# Fitting a nanobody to a DUF4189 domain

A cysteine in one of the target's strands offered its backbone as a hydrogen-bond partner, amid a site otherwise built largely from loops and helices. The target was a DUF4189 domain-containing protein from Alphaproteobacteria, and the binder was a 123-residue nanobody. All structures and outcomes here were predicted by computation, not measured.

Target sequence: MVLFVLGAGMGAWSQPAPAQQRWAAIDPNSEGSSPVVWGATEEEARQRAVEACKRLSKTCANGPASTNDMKEVFAVMCCTQPRPGCAISAAASRRDALKNVQEMFADAGYKDCSARHYMSAATGKRQ

Starting nanobody: QVQLQESGGGLVQPGGSLRLSCAASGDTSSINTMGWYRQAPGHQRELVAVKSRRGRTYYTESVKGRFTISRDNARKMVYLQMNSLKPEDTAVYYCNADEAGFFIAMPGAEDYWGQGTQVTVSS

Structure prediction before any mutation:
């Protein structure tokens, strides 16, 4: 159980979630490169996501995306107008996750947006 | 450039209700989202609810169905109706206004915070 707590540097973020961890979270950074992390509760997962983002970037969102459904995927989208920005949302399918993040950007007035990649909530692997 | 003032906190019994209010002043033209965060002793500040200028909302899982955020853009107000309160809702509640949308990482975006209002739920 606890034997999977690894001190492996950058590789630790791509490992599958332990069976007792029920939440996946990711805090977007302006580079679109934040890792998925996990926790037993939403609060724990979100706090770990913020910490992981801050180790990589000075520009992190104030609200990590999260899900307790390990079958969901995160979509990462970045836009360039009026200013650079990246965002992430989860859903049961890539199509729905991308639609969610497109709506977030449209609501905020962003243009010139493109999908970067998708990440499994269960494994953190890019797809 | 934006100032936020919360009100409406207090002491209630489990199952009770409170309504928090937040008044914004100053130039709010660049604000995309407003909302509420909370911080309990020994915890980091966590998102509770946010609402965009265009009306999109998000609630953290633990408050869905119990809390309702509303926003009056003309009066520069945001509200949090908190029903069915539980002891674990005890925290200082902070109003937030953000140039970036929630879940968006935007270099150079400003955000603003109120001083906080205490909510205590105890039997």
């Amino acid at each position: 159980m606890v034997l999977f707590v690894l001190g492996a540097g950058m590789g630790a973020w791509s490992q599958p979630a332990p069976a007792q961890q029920r939440w996946a979270a990711i805090d977007p950074n302006s580079e679109g490169s934040s890792p998925v992390v996990w926790g037993a509760t939403e609060e724990e997962a979100r706090q770990r996501a913020v910490e992981a983002c801050k180790r990589l970037s000075k520009t992190c969102a104030n609200g990590p995306a999260s899900t307790n459904d390990m079958k969901e995927v995160f979509a990462v989208m970045c836009c360039t107008q009026p200013r650079p920005g990246c965002a992430i949302s989860a859903a049961a399918s890539r199509r729905d996750a991308l639609k969610n993040v497109q709506e977030m950007f449209a609501d905020a007035g962003y243009k010139d947006c493109s999908a970067r990649h998708y990440m499994s909530a269960a494994t953190g692997k890019r797809q | 450039q934006v100032q936020l003032q919360e009100s409406g906190g207090g002491l209630v019994q489990p199952g009770g209700s409170l309504r928090l209010s937040c008044a914004a002043s100053g130039d709010t033209s660049s604000i995309n989202t407003m909302g509420w965060y909370r911080q309990a002793p020994g915890h980091q500040r966590e998102l509770v609810a946010v609402k965009s200028r265009r009306g999109r909302t998000y609630y953290t899982e633990s408050v869905k169905g119990r809390f309702t955020i509303s926003r009056d853009n003309a009066r520069k107000m945001v509200y949090l109706q908190m029903n069915s309160l539980k002891p674990e809702d005890t925290a200082v509640y902070y109003c937030n206004a953000d140039e970036a949308g929630f879940f968006i990482a935007m270099p150079g975006a400003e955000d603003y915070w109120g001083q906080g209002t205490q909510v205590t739920v105890s039997s």

Numbering runs sequentially along each chain rather than by an antibody scheme.

## A109L

Against the starting design, A109L kept predicted affinity about the same. The alanine, in CDR3, only grazed target R83, whereas the longer leucine packed against it, and binder M106 picked up a contact with target G85. The extra packing brought no clear benefit, and the alanine stayed.

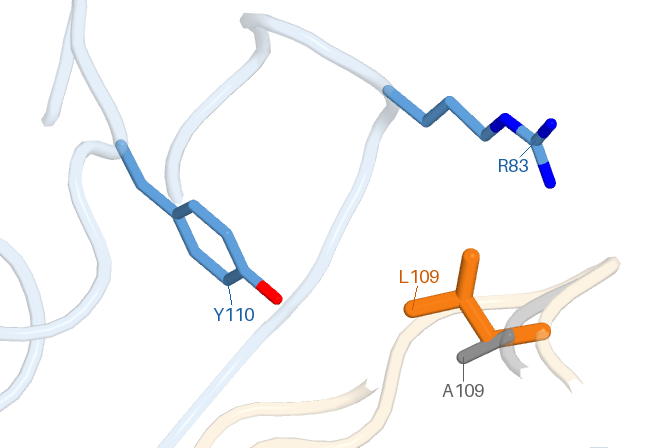
A109L beside target R83 and Y110, with the old side chain gray, the new one orange and target residues blue. Throughout, dashed lines are the polar contacts of just the one model drawn; only those that persist from model to model count as bonds in the text.

## Y58W

With Y58W, modelled affinity stayed roughly where it was. This CDR2 tyrosine had hydrogen-bonded to target E42 and R46. Tryptophan, lacking the hydroxyl, simply lay against R46, while binder E61 came near the like charge of target E42. The broader ring may have compensated for the lost bonds, but the mutation was not kept.

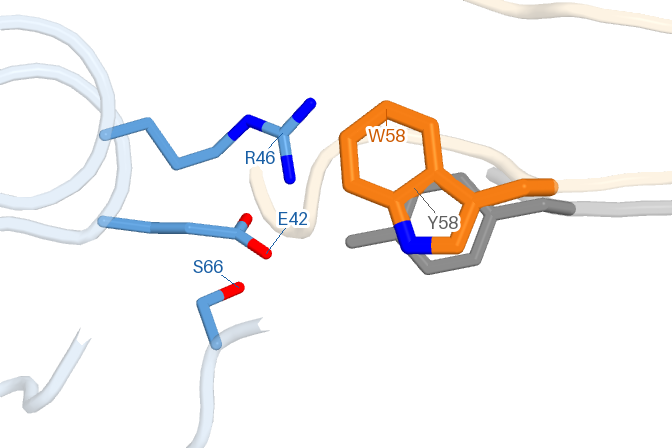
Y58W with target E42, R46 and S66.

## R54Y and G108R

Given R54Y and G108R, the nanobody was predicted to bind far worse. Binder R54 in CDR2 had rested against target D107, and G108 in CDR3 had brushed target R83. The variant could not be placed reliably and was dropped. Removing a positive charge beside an aspartate could have hurt, as could adding one beside an arginine.

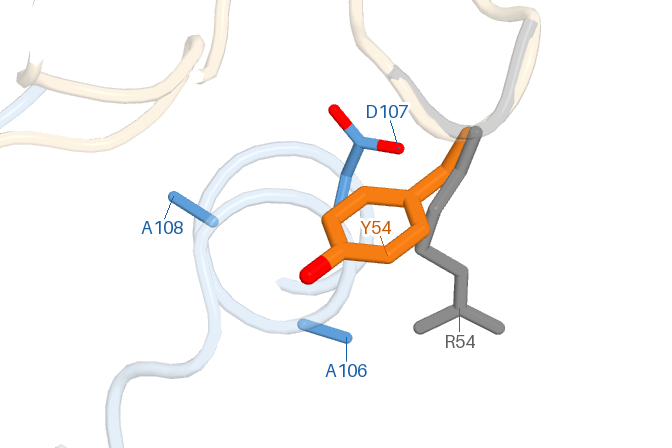
R54Y laid onto the earlier design's pose, near target A106, D107 and A108.

## R56Q and A105N

Owing to R56Q and A105N, the modelled complex weakened greatly. In CDR2, R56 had lain against target M104 and D107. In CDR3, A105 had nestled among target P28, N29, C60 and A61, bonding backbone to backbone with the strand cysteine, C86. No dependable binding geometry emerged, and neither mutation was kept. Asparagine may have crowded that niche, though losing the arginine could also have contributed.

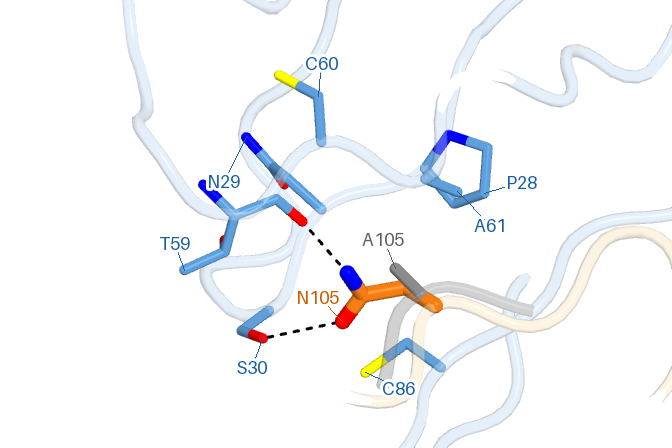
A105N among target residues including P28, N29, C60, A61 and C86.

## R56Y and E99D

R56Y with E99D was expected to weaken binding. The tyrosine preserved packing against target M104 and D107. In CDR3, D99 formed a salt bridge with target R83, which E99 had scarcely reached, and the backbone of binder A100 bonded to target Y110. These gains did not explain the decline; perhaps the positive charge lost near target D107 mattered more. The starting design remained the best so far.

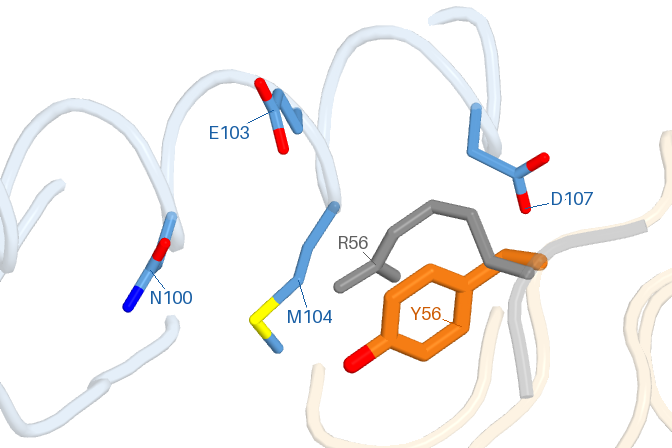
R56Y with target N100, E103, M104 and D107.

## S30D and M106T

In the variant carrying S30D and M106T, the predicted interaction was more favourable. Binder position 30, in CDR1, made no lasting target contact before or after. In CDR3, threonine retained methionine's packing against target R83 and Y110 and added a hydrogen bond to Y110. A small hydroxyl-bearing side chain plausibly suited these polar neighbours, although neither mutation was tested alone. This became the best design so far.

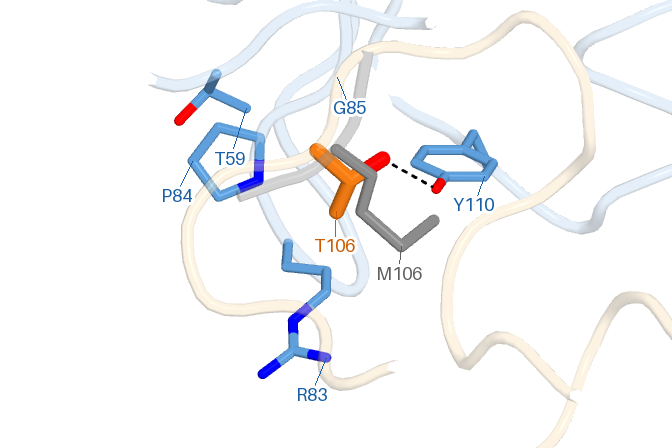
M106T with target T59, R83, P84, G85 and Y110.

## D111A

Relative to that new baseline, D111A left computed affinity essentially unchanged. This CDR3 aspartate had bonded to target N62 in the starting design but by now had no stable partner on the target, and alanine found none either. Binder T106 gained a hydrogen bond to the backbone of target P84, to no evident advantage. The aspartate stayed.

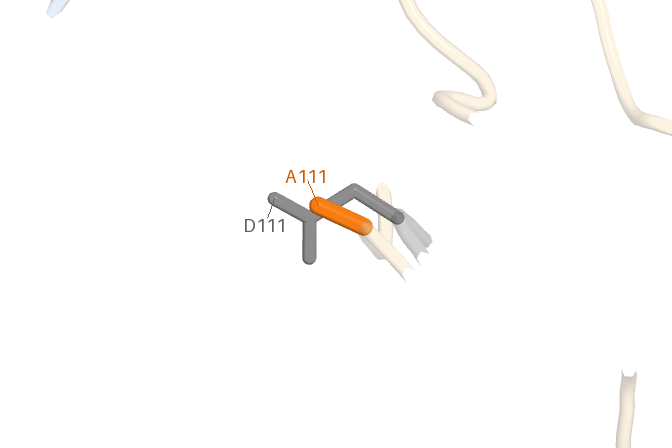
D111A, with no target residue close enough to be drawn.

## T57A and T106Y

With T57A and T106Y, predicted affinity fell steeply. Binder position 57, in CDR2, had no steady contact in either form. Tyrosine at 106 still packed against target R83 and Y110 but lacked threonine's hydrogen bond. Binder N32 also let go of target A108, and the G101 backbone lost its bond to target Y110. In the framework, T60 gained a bond to target E42, but E46 pressed against the like-charged target E43. The bulky ring may have shifted the nanobody, though T57A could have unsettled CDR2. Both were discarded.

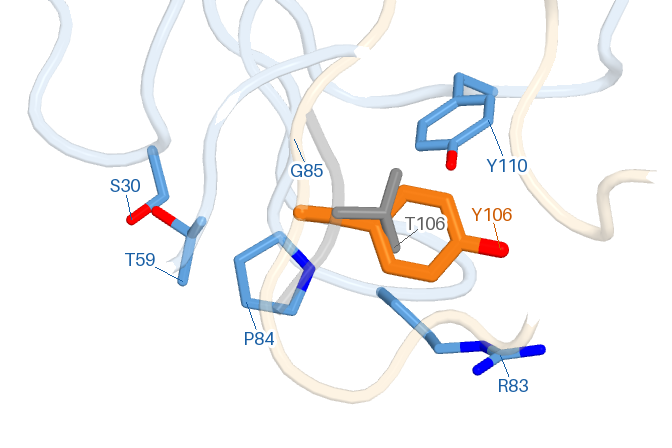
T106Y with target residues including R83, P84 and Y110.

## A105K

Given A105K alone, the nanobody was expected to bind much worse. Alanine had fitted against target P28, N29 and A61 while its backbone paired with target C86; with lysine, no trustworthy arrangement of the complex was found. The niche probably had no room for a long, charged side chain, and alanine was retained.

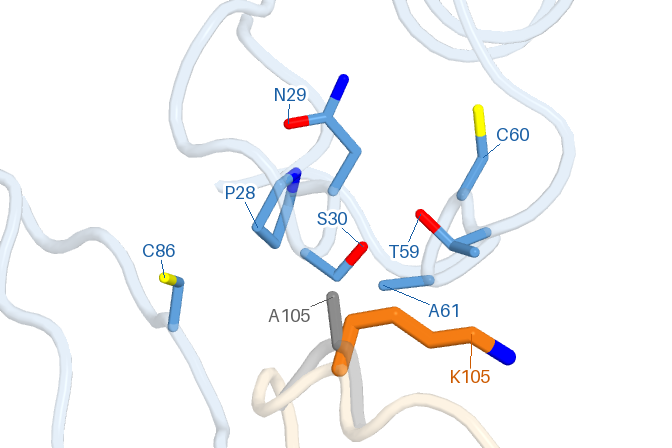
A105K with target residues including P28, N29, A61 and C86.

## F103V and I104M

F103V and I104M together made the modelled complex far weaker. In CDR3, F103 had covered target G63, and I104 had packed against target G85, F105 and Y110. The variant's placement was too uncertain to read contacts from, and it was set aside. Both replacements were hydrophobic, which suggested that size or shape mattered at one or both positions.

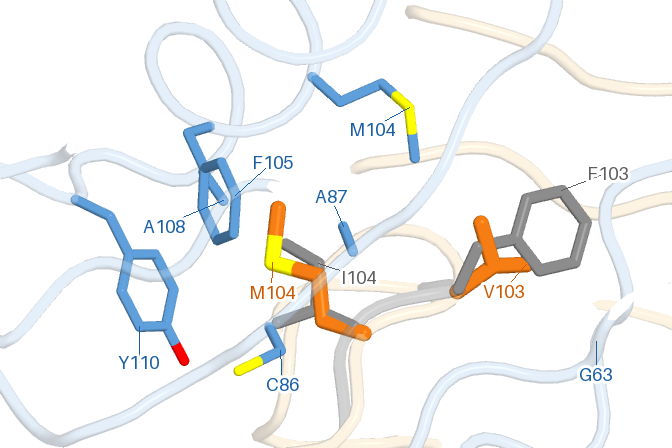
I104M and F103V with target residues including G63, M104, F105 and Y110.

## S52Y

S52Y was predicted to weaken binding. The CDR2 serine had hydrogen-bonded to target D107, whereas tyrosine leaned on target A108, and binder G101 lost its backbone bond to target Y110. Binder R56 gained salt bridges to target E103 and D107, and binder Q44 a bond to target Q47, but these did not make up the difference. Tyrosine probably carried its hydroxyl too far out to stand in for serine, which stayed.

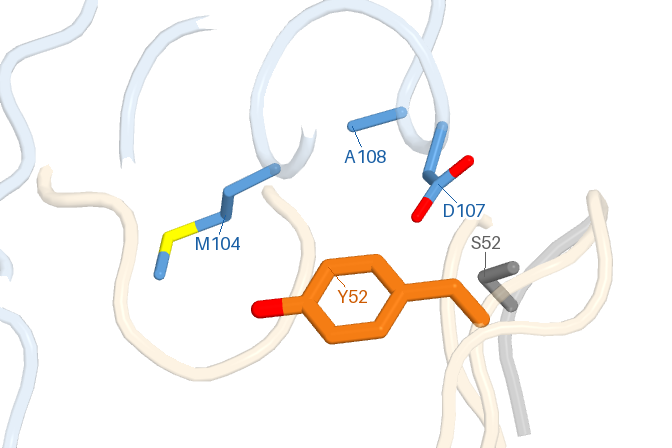
S52Y with target M104, D107 and A108.

## D98N and F102P

With D98N and F102P in place, the computed interaction became more favourable. Both lay in CDR3: position 98 had no persistent target contact before or after, and proline only skimmed target M104 and A108, where phenylalanine had skimmed M104. Further along the loop, T106 gained packing on target P84 and a bond to its backbone, and the P107 backbone bonded to target R83, although binder N32 lost its packing on target A108. Proline restricts backbone motion and may have helped shape the loop, but its effect could not be separated from that of D98N. Both were carried forward.

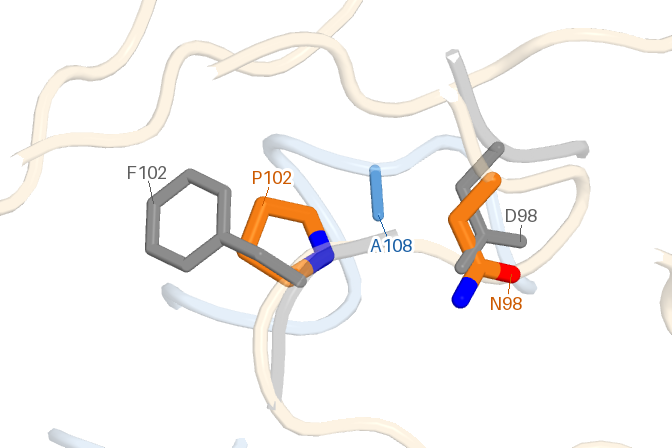
F102P and D98N with target A108.

## R56N

Compared with the best design so far, R56N lowered predicted affinity. Arginine had packed against target D107; asparagine did too, and even added a hydrogen bond to it. Since glutamine and tyrosine had also appeared here in poorer variants, the likeliest reading was that a long, positive side chain suited the acidic target pair E103 and D107. Arginine stayed.

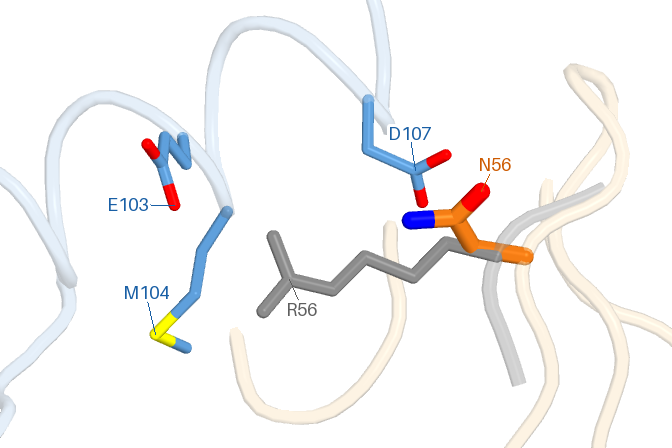
R56N with target E103, M104 and D107.

## I104N and A105R

With I104N and A105R, modelled affinity dropped sharply. Binder I104 had sat against target G85, F105 and Y110, and A105 had filled its niche beside target C86. No reliable complex emerged, and the pair was rejected. A polar amide probably matched the aromatic patch poorly, and arginine, like lysine before it, was likely too large; either might have sufficed.

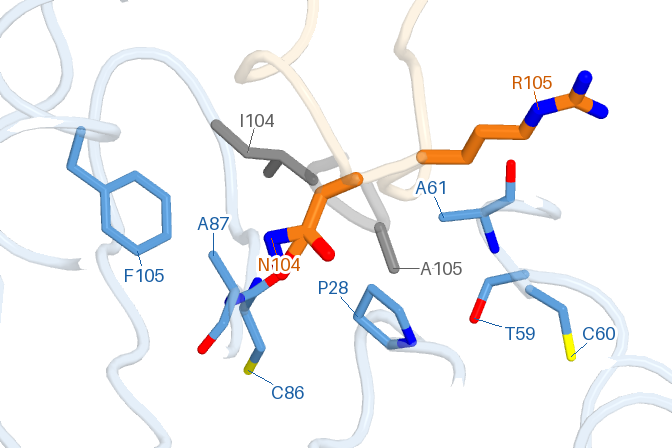
I104N and A105R with target residues including P28, A61, C86 and F105.

## F103I

Given F103I, the nanobody was predicted to bind better. Isoleucine packed against target G63 and M104, just as phenylalanine had. The gains were in the framework, where Y37 met target N62 and bonded to its backbone, and the Q44 backbone bonded to target Q47. A more compact side chain may have let the framework settle closer. Valine might have been too short, or its variant might have suffered from I104M instead. F103I was kept.

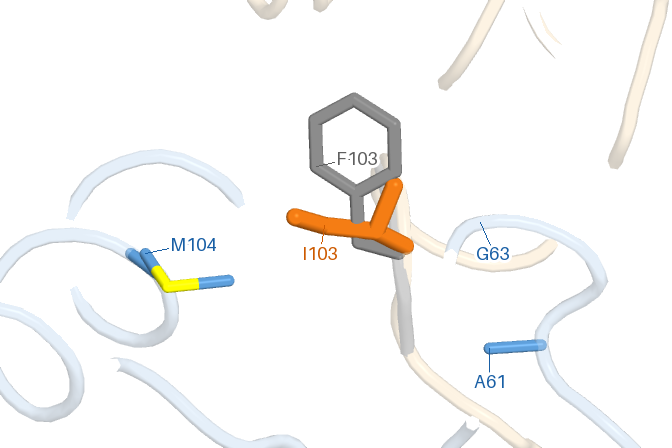
F103I with target A61, G63 and M104.

## The resulting design

The best design overall combined S30D, D98N, F102P, F103I and M106T. It was predicted to bind far better than the starting nanobody, with a confidently modelled interface.

Final sequence: QVQLQESGGGLVQPGGSLRLSCAASGDTSDINTMGWYRQAPGHQRELVAVKSRRGRTYYTESVKGRFTISRDNARKMVYLQMNSLKPEDTAVYYCNANEAGPIIATPGAEDYWGQGTQVTVSS

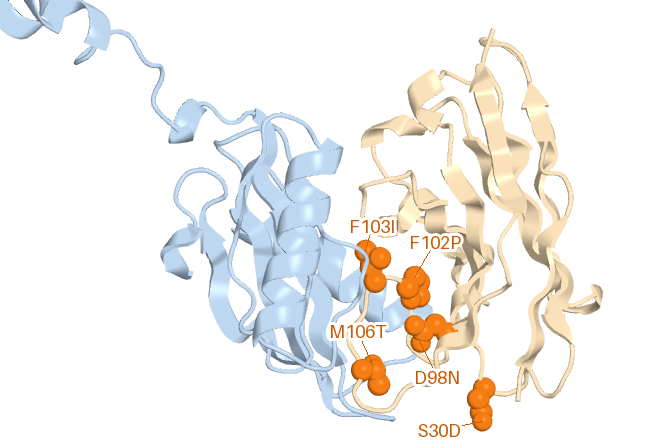
The final complex, with the target pale blue, the binder pale orange and side chains that differ from the start as orange spheres.

## What this target wanted

The predictions favoured an interface centred on binder positions 103 to 107. That meant isoleucine at 103 over target G63 and M104, and isoleucine at 104 against target F105 and Y110, though 104 was never changed alone. Position 105 suited a tiny alanine, its backbone paired with target C86. At 106, a small polar threonine bonded to target P84 and Y110, followed by a proline whose backbone bonded to target R83. In CDR2, the predictions preferred a short hydrogen-bonding serine at 52 and a positive arginine at 56, facing the target's acidic helix around E103 and D107.

They argued against larger residues at binder 105, a bulky ring at 52 and neutral replacements at 56. Less certainly, because these came in pairs, they disfavoured replacing I104, tyrosine at 54 or 106, and arginine at 108. An extra contact often brought no predicted gain, and fit of size and charge appeared to be the better guide.